The target was an esterase from Phascolarctobacterium.

Target sequence: MQVNYQGNRDAKIVLLQIIGEHELPLLEEELSHIKAITQSTDFLFITVQVDSWNDDLSPWPATPIFGEAAFAGNAEKLLTRIKHEVIAPLLRVSPDKRIFVGGYSLAGLFVLWAAYQTNLFEGIAAVSPSVWFPKFVDFVHNNKILTNRVYLSLGDKEAKTRNQILAQVENDIRDVYRTLEDYRLSCILVWNQGNHFKEPALRMAKGFAWLMNNEKIHS

Starting minibinder sequence: LAEQVEGLDFEELFRFITRVFSAAERGEVSVAELRAVVRAVIEFHPDFADFYGLGDLSDLDELEDQ

This is the structural model for those sequences.
């Protein structure tokens, strides 16, 4: 994994995003949107770029669902590295850092799964998360999330597909949202206009901006 | 851009399509070029197009109206 730090290293707010190589060109636009929405530059922005998209971000092994791309289920190894190599060093120096973690697509699935593994995250943004992943909804039903602030979003055309697994993604994310609602945590489900590939920088920025707005969370 | 589509595997294609859609939204790729890319995906990678619902080109018409 490749880790990049930018912004205000002294800020209490940390935005950590799990990314693939394809997201590198989007980051400048995303940061511009975060600053425009929040009117703030008072955050540390960290990117964790994975080496193998399907293998590093999947919670457990799965056979190919589309094409020939399988999933090795190495998410626990990735999370251990993030906790040890990125988060623990930050908290040793500044234990009052507020850690928010986000991801798009399969990285959104990883972030949501990781929120069940550790209590180090104050909030997560799972943006267009791959909640269709085999057995993931069952996992949500049988486990208790450790994160108290959860942003979920999905494009309103993402279930418009001939693939029968992905066609359920709207039902899957609504099921996840209902399950999380029962825990009396701060959770939102936002619908974006368009398909999976539309405006990913803005969609990510909206998730992080919502997490940064702590006055609305203190209800 | 469209000529690059045929030889990509699923993970490479996902990365490529993400970049092409984002570039089109920034005006760095024309809507006509984006349509050509999507047509090539439908032709050479129908599983990918089916999975992500890329068979409906009407979403690209919305980009032209902006």
């Amino acid at each position: 994994m490749q880790v990049n730090y930018q912004g205000n290293r002294d800020a209490k707010i940390v935005l950590l995003q799990i990314i693939g190589e394809h997201e590198l060109p989007l980051l400048e636009e995303e940061l511009s949107h975060i600053k425009a929405i929040t009117q703030s530059t008072d955050f540390l922005f960290i990117t964790v770029q994975v080496d193998s998209w399907n293998d590093d971000l999947s919670p457990w092994p799965a056979t190919p669902i589309f094409g020939e791309a399988a999933f090795a289920g190495n998410a626990e190894k990735l999370l251990t590295r993030i906790k040890h190599e990125v988060i623990a060093p930050l908290l040793r120096v500044s234990p009052d850092k507020r850690i928010f973690v986000g991801g798009y697509s399969l990285a959104g699935l990883f972030v949501l799964w990781a929120a069940y593994q550790t209590n180090l995250f104050e909030g997560i943004a799972a943006v267009s998360p791959s909640v269709w992943f085999p057995k993931f909804v069952d996992f949500v039903h049988n486990n208790k999330i450790l994160t108290n602030r959860v942003y979920l979003s999905l494009g309103d055309k993402e279930a418009k597909t001939r693939n029968q697994i992905l066609a359920q993604v709207e039902n899957d994310i609504r099921d996840v949202y209902r399950t999380l609602e029962d825990y009396r945590l701060s959770c939102i489900l936002v619908w974006n206009q368009g398909n999976h590939f539309k405006e990913p920088a803005l969609r990510m920025a909206k998730g992080f901006a919502w997490l940064m707005n702590n006055e609305k969370i203190h209800s | 851009l469209a000529e690059q589509v045929e030889g990509l595997d699923f993970e490479e294609l996902f990365r490529f399509i993400t970049r092409v859609f984002s570039a089109a939204e920034r005006g760095e790729v024309s809507v006509a070029e984006l349509r050509a890319v999507v047509r090539a995906v439908i032709e050479f990678h129908p599983d990918f197009a089916d999975f992500y619902g890329l068979g409906d080109l009407s979403d690209l018409d919305e980009l032209e109206d902006q």

All structures and binding effects described here were computed, not measured.

## Trial 1: Phe14→Asn/Phe21→Gln

With Phe14→Asn/Phe21→Gln in helix 1, the binder was predicted to bind far worse than the starting design, which remained the current lead. Phe14 had rested against the target's His22, Trp53 and Phe197, and Phe21 had also met Phe197. The variant could not be placed reliably on the target. Smaller, polar amides probably covered this aromatic surface poorly, although the effects of the two replacements could not be separated.

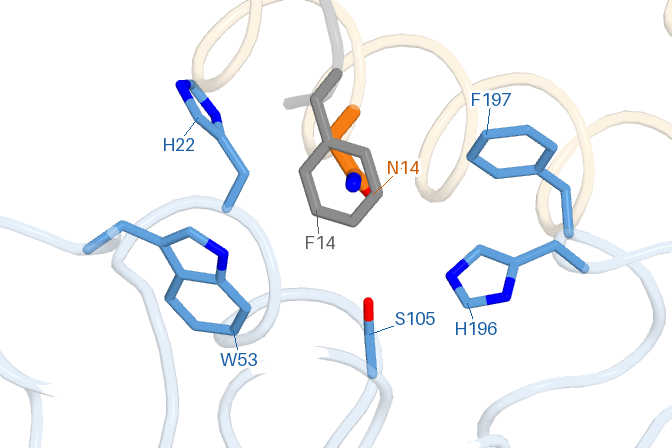
Phe14→Asn (old side chain gray, new orange) is shown with target His22, Trp53, Ser105, His196 and Phe197 (blue). Here and below, any dashes link polar atoms that lie close in one sampled model; only those that persist from model to model count as bonds in the text.

## Trial 2: Leu54→Phe

Leu54→Phe, in a binder loop, was predicted to be neutral and was not kept. Both side chains lay against the target's Phe197, so the ring apparently offered little beyond leucine. Elsewhere, binder Asp50 gained a backbone hydrogen bond with target Arg162, while binder Asp59 lost its packing against target Lys157.

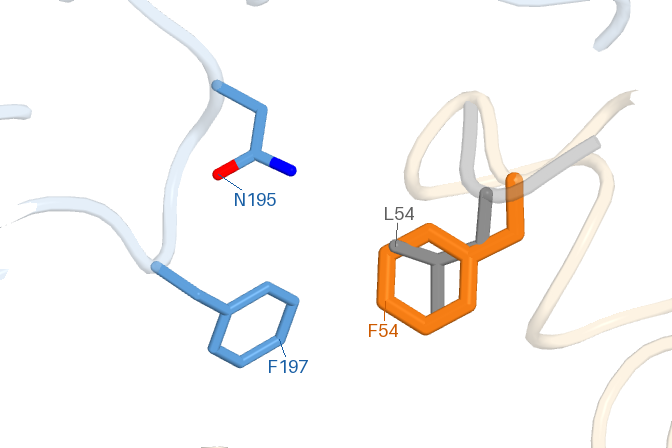
Leu54→Phe is shown with target Asn195 and Phe197.

## Trial 3: Arg15→Lys

Arg15→Lys, in helix 1, came out ahead in the prediction, and this variant became the current lead. Arginine had contacted the target's His22, whereas lysine reached both His22 and Trp53. Binder Asp47 also gained contact with target Phe66. Lysine preserved the positive charge, and its slimmer tip may have fitted more easily beside the two rings.

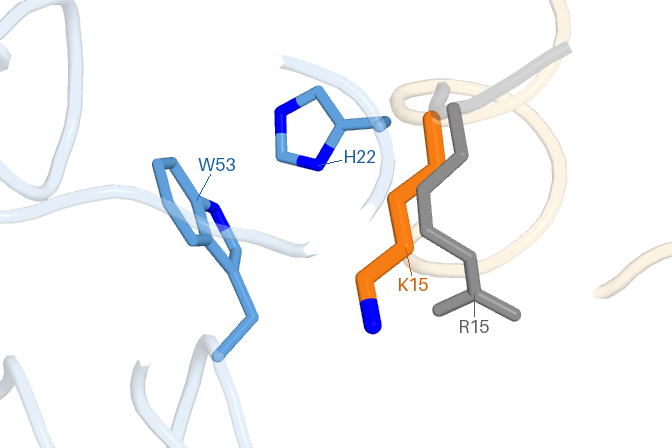
Arg15→Lys is shown with target His22 and Trp53.

## Trial 4: Ile17→Leu

The helix 1 replacement Ile17→Leu was computed to be strongly unfavorable and was dropped. Leucine still touched the target's Phe197, as isoleucine had. However, binder Glu11 and Arg19 lost contact with target Trp53 and His22, respectively, and the backbone of binder Phe51 lost its hydrogen bond to target Thr161. Moving the side-chain branch, with no change in size, may have altered how the whole binder was seated.

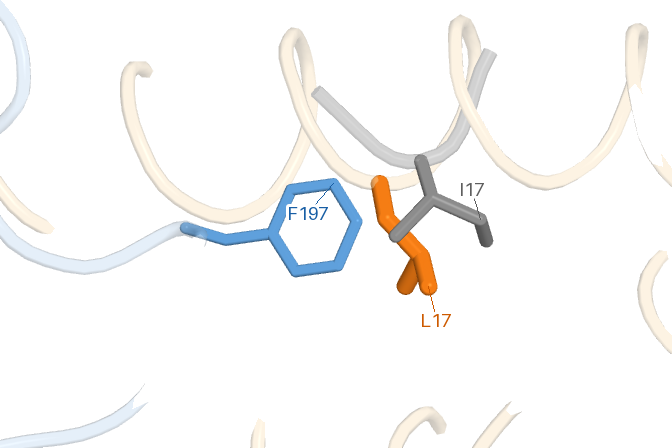
Ile17→Leu is shown with target Phe197.

## Trial 5: Arg26→Ile

A variant carrying Arg26→Ile in helix 1 was predicted to bind worse, so the current lead stood. Arginine had only grazed the target's Pro25, Leu26 and Glu29, and isoleucine brushed Glu29 alone. Binder Lys15 lost contact with target Trp53, although binder Glu62 gained a salt bridge to target Lys157. Removing a positive charge near Glu29 may have mattered, but such marginal contacts gave no firm explanation.

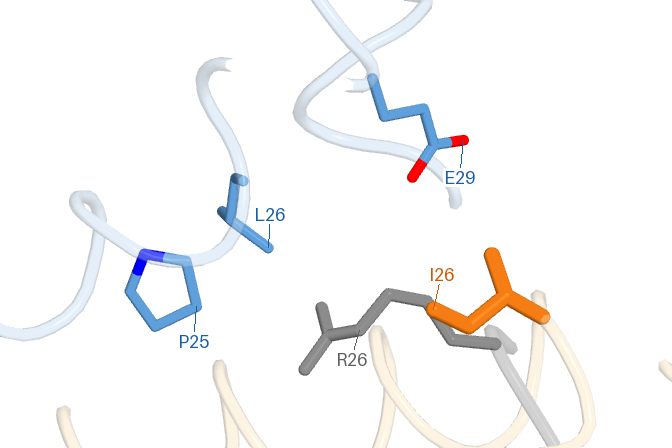
Arg26→Ile is shown with target Pro25, Leu26 and Glu29.

## Trial 6: Gly7→Pro/Val41→Met

Gly7→Pro/Val41→Met, in a loop and helix 2 respectively, was predicted to be beneficial, and both replacements entered the current lead. Neither position touched the target consistently, before or after. Elsewhere, target Lys198 gained a contact with binder Phe21 and a salt bridge with binder Asp59, while binder Phe48 left target Phe197. Proline might have stiffened the loop, or methionine adjusted the binder's internal packing, but neither could be credited alone.

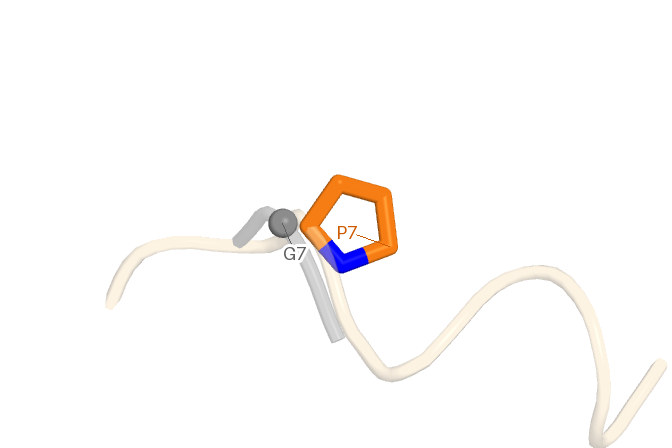
Gly7→Pro is shown, with no target residue near enough to draw.

## Trial 7: Phe10→Val

Phe10→Val, in helix 1, came out far behind in the prediction and was discarded. Valine kept phenylalanine's contact with target Phe66 and added Ala69, and binder Arg19 gained a salt bridge to target Glu21. Yet binder Phe21 and Glu25 both lost contact with target Lys198. The short, branched side chain may have shifted the helix or, being a poor helix former, destabilized it.

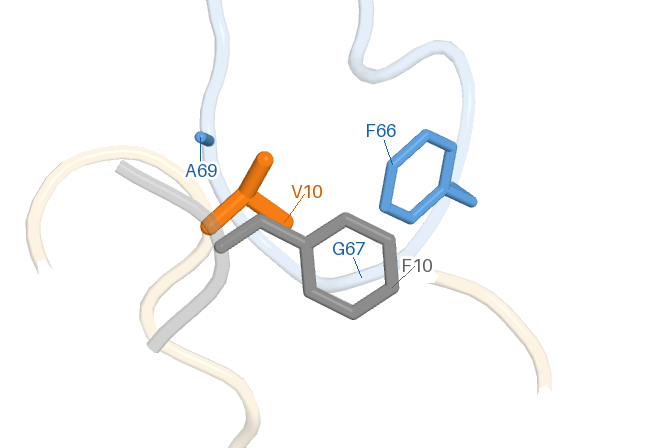
Phe10→Val is shown with target Phe66, Gly67 and Ala69.

## Trial 8: Phe21→Trp

With Phe21→Trp in helix 1, the design was predicted to bind better and became the current lead. Phenylalanine had touched the target's Phe197 and Lys198, while tryptophan lay against Phe197 and Asn195. Binder Asp59 gained contact with target Lys157 and gave up its salt bridge to Lys198. The broader indole ring plausibly covered this target loop more fully.

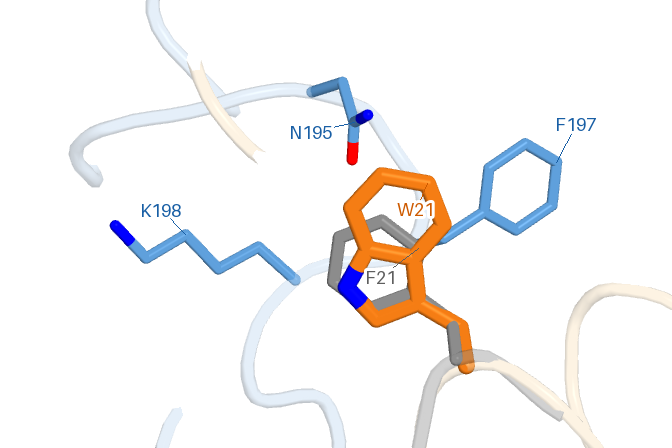
Phe21→Trp is shown with target Asn195, Phe197 and Lys198.

## Trial 9: Phe14→Tyr

Phe14→Tyr, in helix 1, came out level in the prediction and was not adopted. Phenylalanine had contacted the target's His22, Trp53, Ser105, His196 and Phe197. Tyrosine stayed against Trp53, His196 and Phe197 and formed hydrogen bonds to Ser105 and His196, but lost His22. The new bonds may only have repaid that loss and the cost of removing water from the hydroxyl.

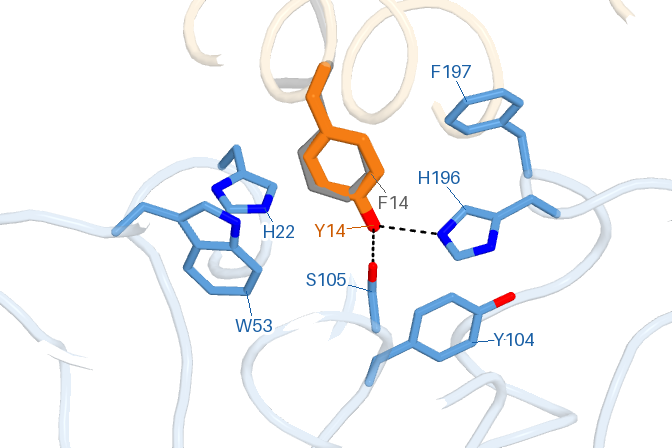
Phe14→Tyr is shown with target His22, Trp53, Tyr104, Ser105, His196 and Phe197.

## Trial 10: Tyr52→Thr

In helix 3, Tyr52→Thr was predicted to be deleterious and was set aside. Tyrosine had spanned the target's His196 and Phe197, but threonine reached only Phe197. Binder Asp56 gained a salt bridge to target Lys160, and binder Asp59 a contact with target Asn195, but these apparently did not make up for the missing ring.

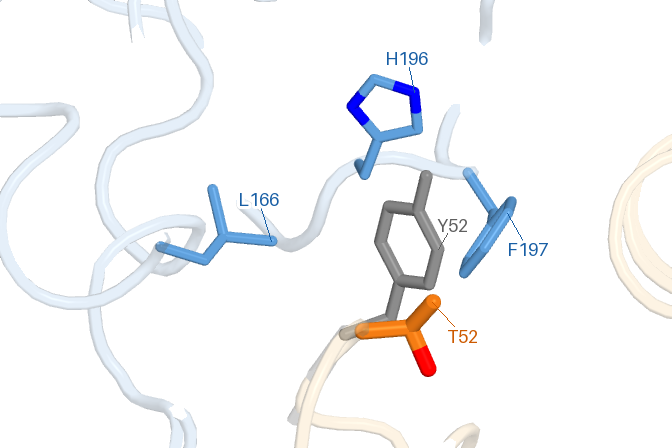
Tyr52→Thr is shown with target Leu166, His196 and Phe197.

## Trial 11: Lys15→Ser/Phe51→Met

Lys15→Ser/Phe51→Met, in helices 1 and 3, was computed to be highly unfavorable, and neither replacement was kept. Serine still touched target His22 but lacked lysine's contact with Trp53 and salt bridge to Glu21. Methionine retained target Ile65, Leu166 and the backbone hydrogen bond to Thr161, but exchanged Trp132 and Asn163 for Phe66. The penalty could have come from losing the long charged chain, the aromatic ring or both.

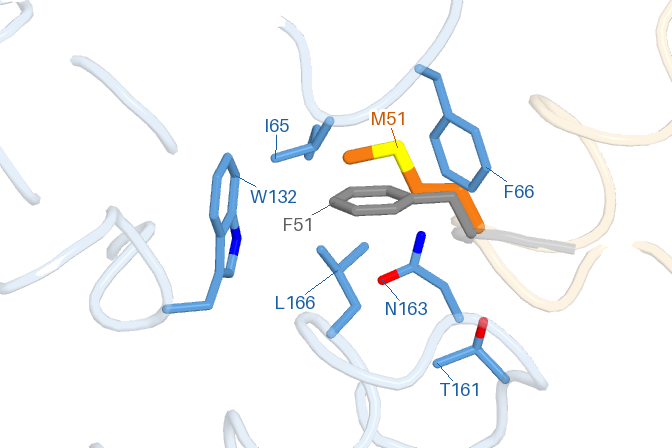
Phe51→Met is shown with target Ile65, Phe66, Trp132, Thr161, Asn163 and Leu166.

## Trial 12: Asp50→Lys/Asp59→Thr

Asp50→Lys/Asp59→Thr, in helices 3 and 4, was predicted to be neutral, leaving the current lead unchanged. Binder position 50 lost contact with target Arg162, and its backbone hydrogen bond moved from Thr161 to Asn163. Binder Thr59 lacked aspartate's salt bridge to target Lys157 and hydrogen bond to Gln193, but kept its interactions with Gly194 and Asn195 and added Lys198. Binder Phe51 also traded target Thr161, Asn163 and Leu166 for Ile165. Gains and losses seemingly balanced.

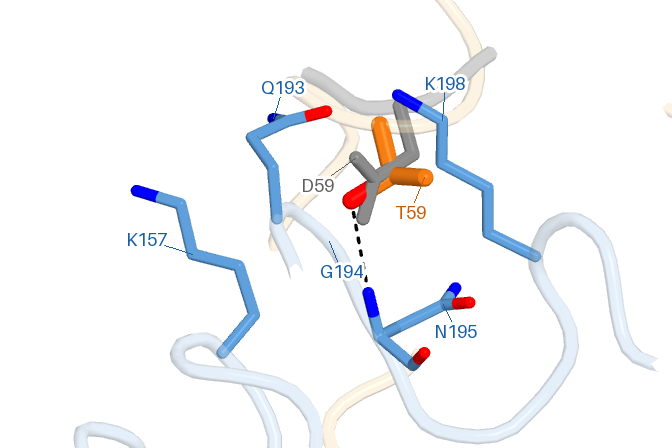
Asp59→Thr is shown with target Lys157, Gln193, Gly194, Asn195 and Lys198.

## Trial 13: Phe14→Trp/Tyr52→Gln

The variant with Phe14→Trp/Tyr52→Gln, in helices 1 and 3, was predicted to bind far worse and was rejected. Both original rings had met the target's His196 and Phe197, and no dependable model of the new complex emerged. Tryptophan may have been too bulky for a site that accepted phenylalanine and tyrosine. Glutamine also removed the ring at position 52, as threonine had, so either replacement could have contributed.

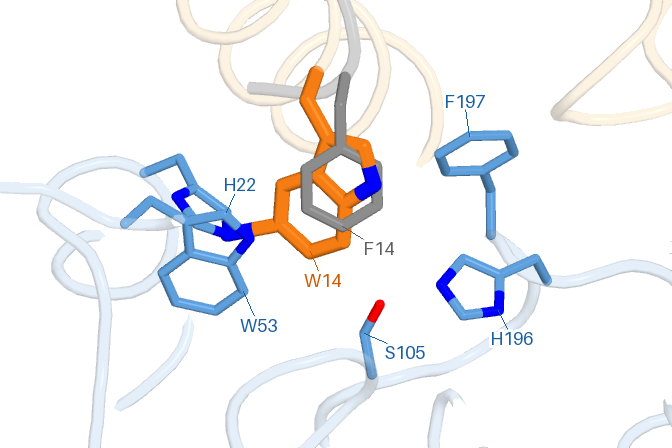
Phe14→Trp is shown with target His22, Trp53, Ser105, His196 and Phe197.

## Trial 14: Glu25→Tyr

Glu25→Tyr, in helix 1, came out behind in the prediction and was not carried forward. Glutamate had lain along the target's Lys198 and Glu199 and formed a hydrogen bond to the Glu199 backbone. Tyrosine merely rested against Glu199. A carboxylate probably suited this spot because it could accept that bond while sitting near a positive charge.

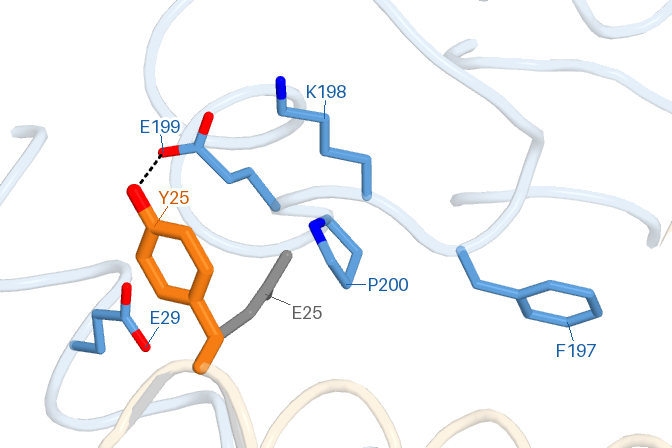
Glu25→Tyr is shown with target Glu29, Phe197, Lys198, Glu199 and Pro200.

## Trial 15: Leu57→Thr

Leu57→Thr, in helix 4, was computed to make little difference, and the current lead was retained. Neither side chain made lasting contact with the target, which may explain the tolerance. Elsewhere, binder Asp59 gained contact with target Asn195, and binder Phe14 lost target His22.

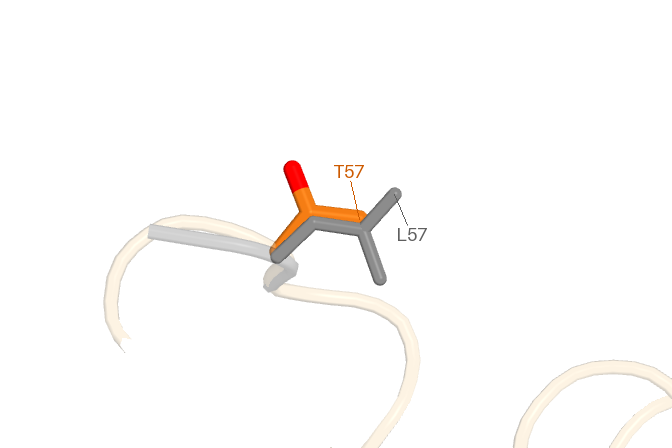
Leu57→Thr is shown, with no target residue near enough to draw.

## The best design and what the predictions favored

The best design carried Gly7→Pro/Arg15→Lys/Phe21→Trp/Val41→Met and was predicted to bind far better than the start, with a confidently modelled interface.

Final sequence: LAEQVEPLDFEELFKFITRVWSAAERGEVSVAELRAVVRAMIEFHPDFADFYGLGDLSDLDELEDQ

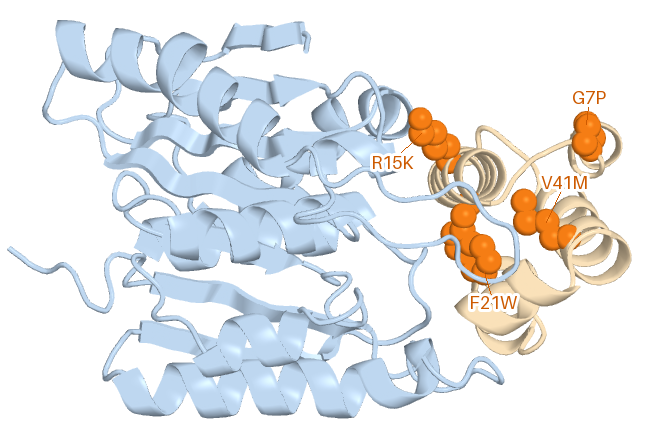
The final complex is shown with the target pale blue, the binder pale orange and side chains that differ from the start as orange spheres.

The predictions favored a binder that surrounded the target's Phe197 with hydrophobic and aromatic side chains: phenylalanine or tyrosine at binder position 14, isoleucine at 17, tryptophan at 21, tyrosine at 52, and leucine or phenylalanine at 54. Around this core, they preferred phenylalanine at 10, lysine at 15 beside target Glu21, His22 and Trp53, and glutamate at 25 to bond with the backbone of target Glu199. Binder Phe51 covered the neighboring target patch around Trp132, although its contribution was never isolated. Away from the interface, binder Pro7 and Met41 were favored as a pair.

The predictions argued against valine at binder position 10, leucine at 17, tyrosine at 25, isoleucine at 26 and threonine at 52, and against every paired replacement that removed an interface ring. Extra hydrogen bonds or salt bridges did not guarantee a predicted gain, and preserving the fit against the target's aromatic residues appeared to matter more.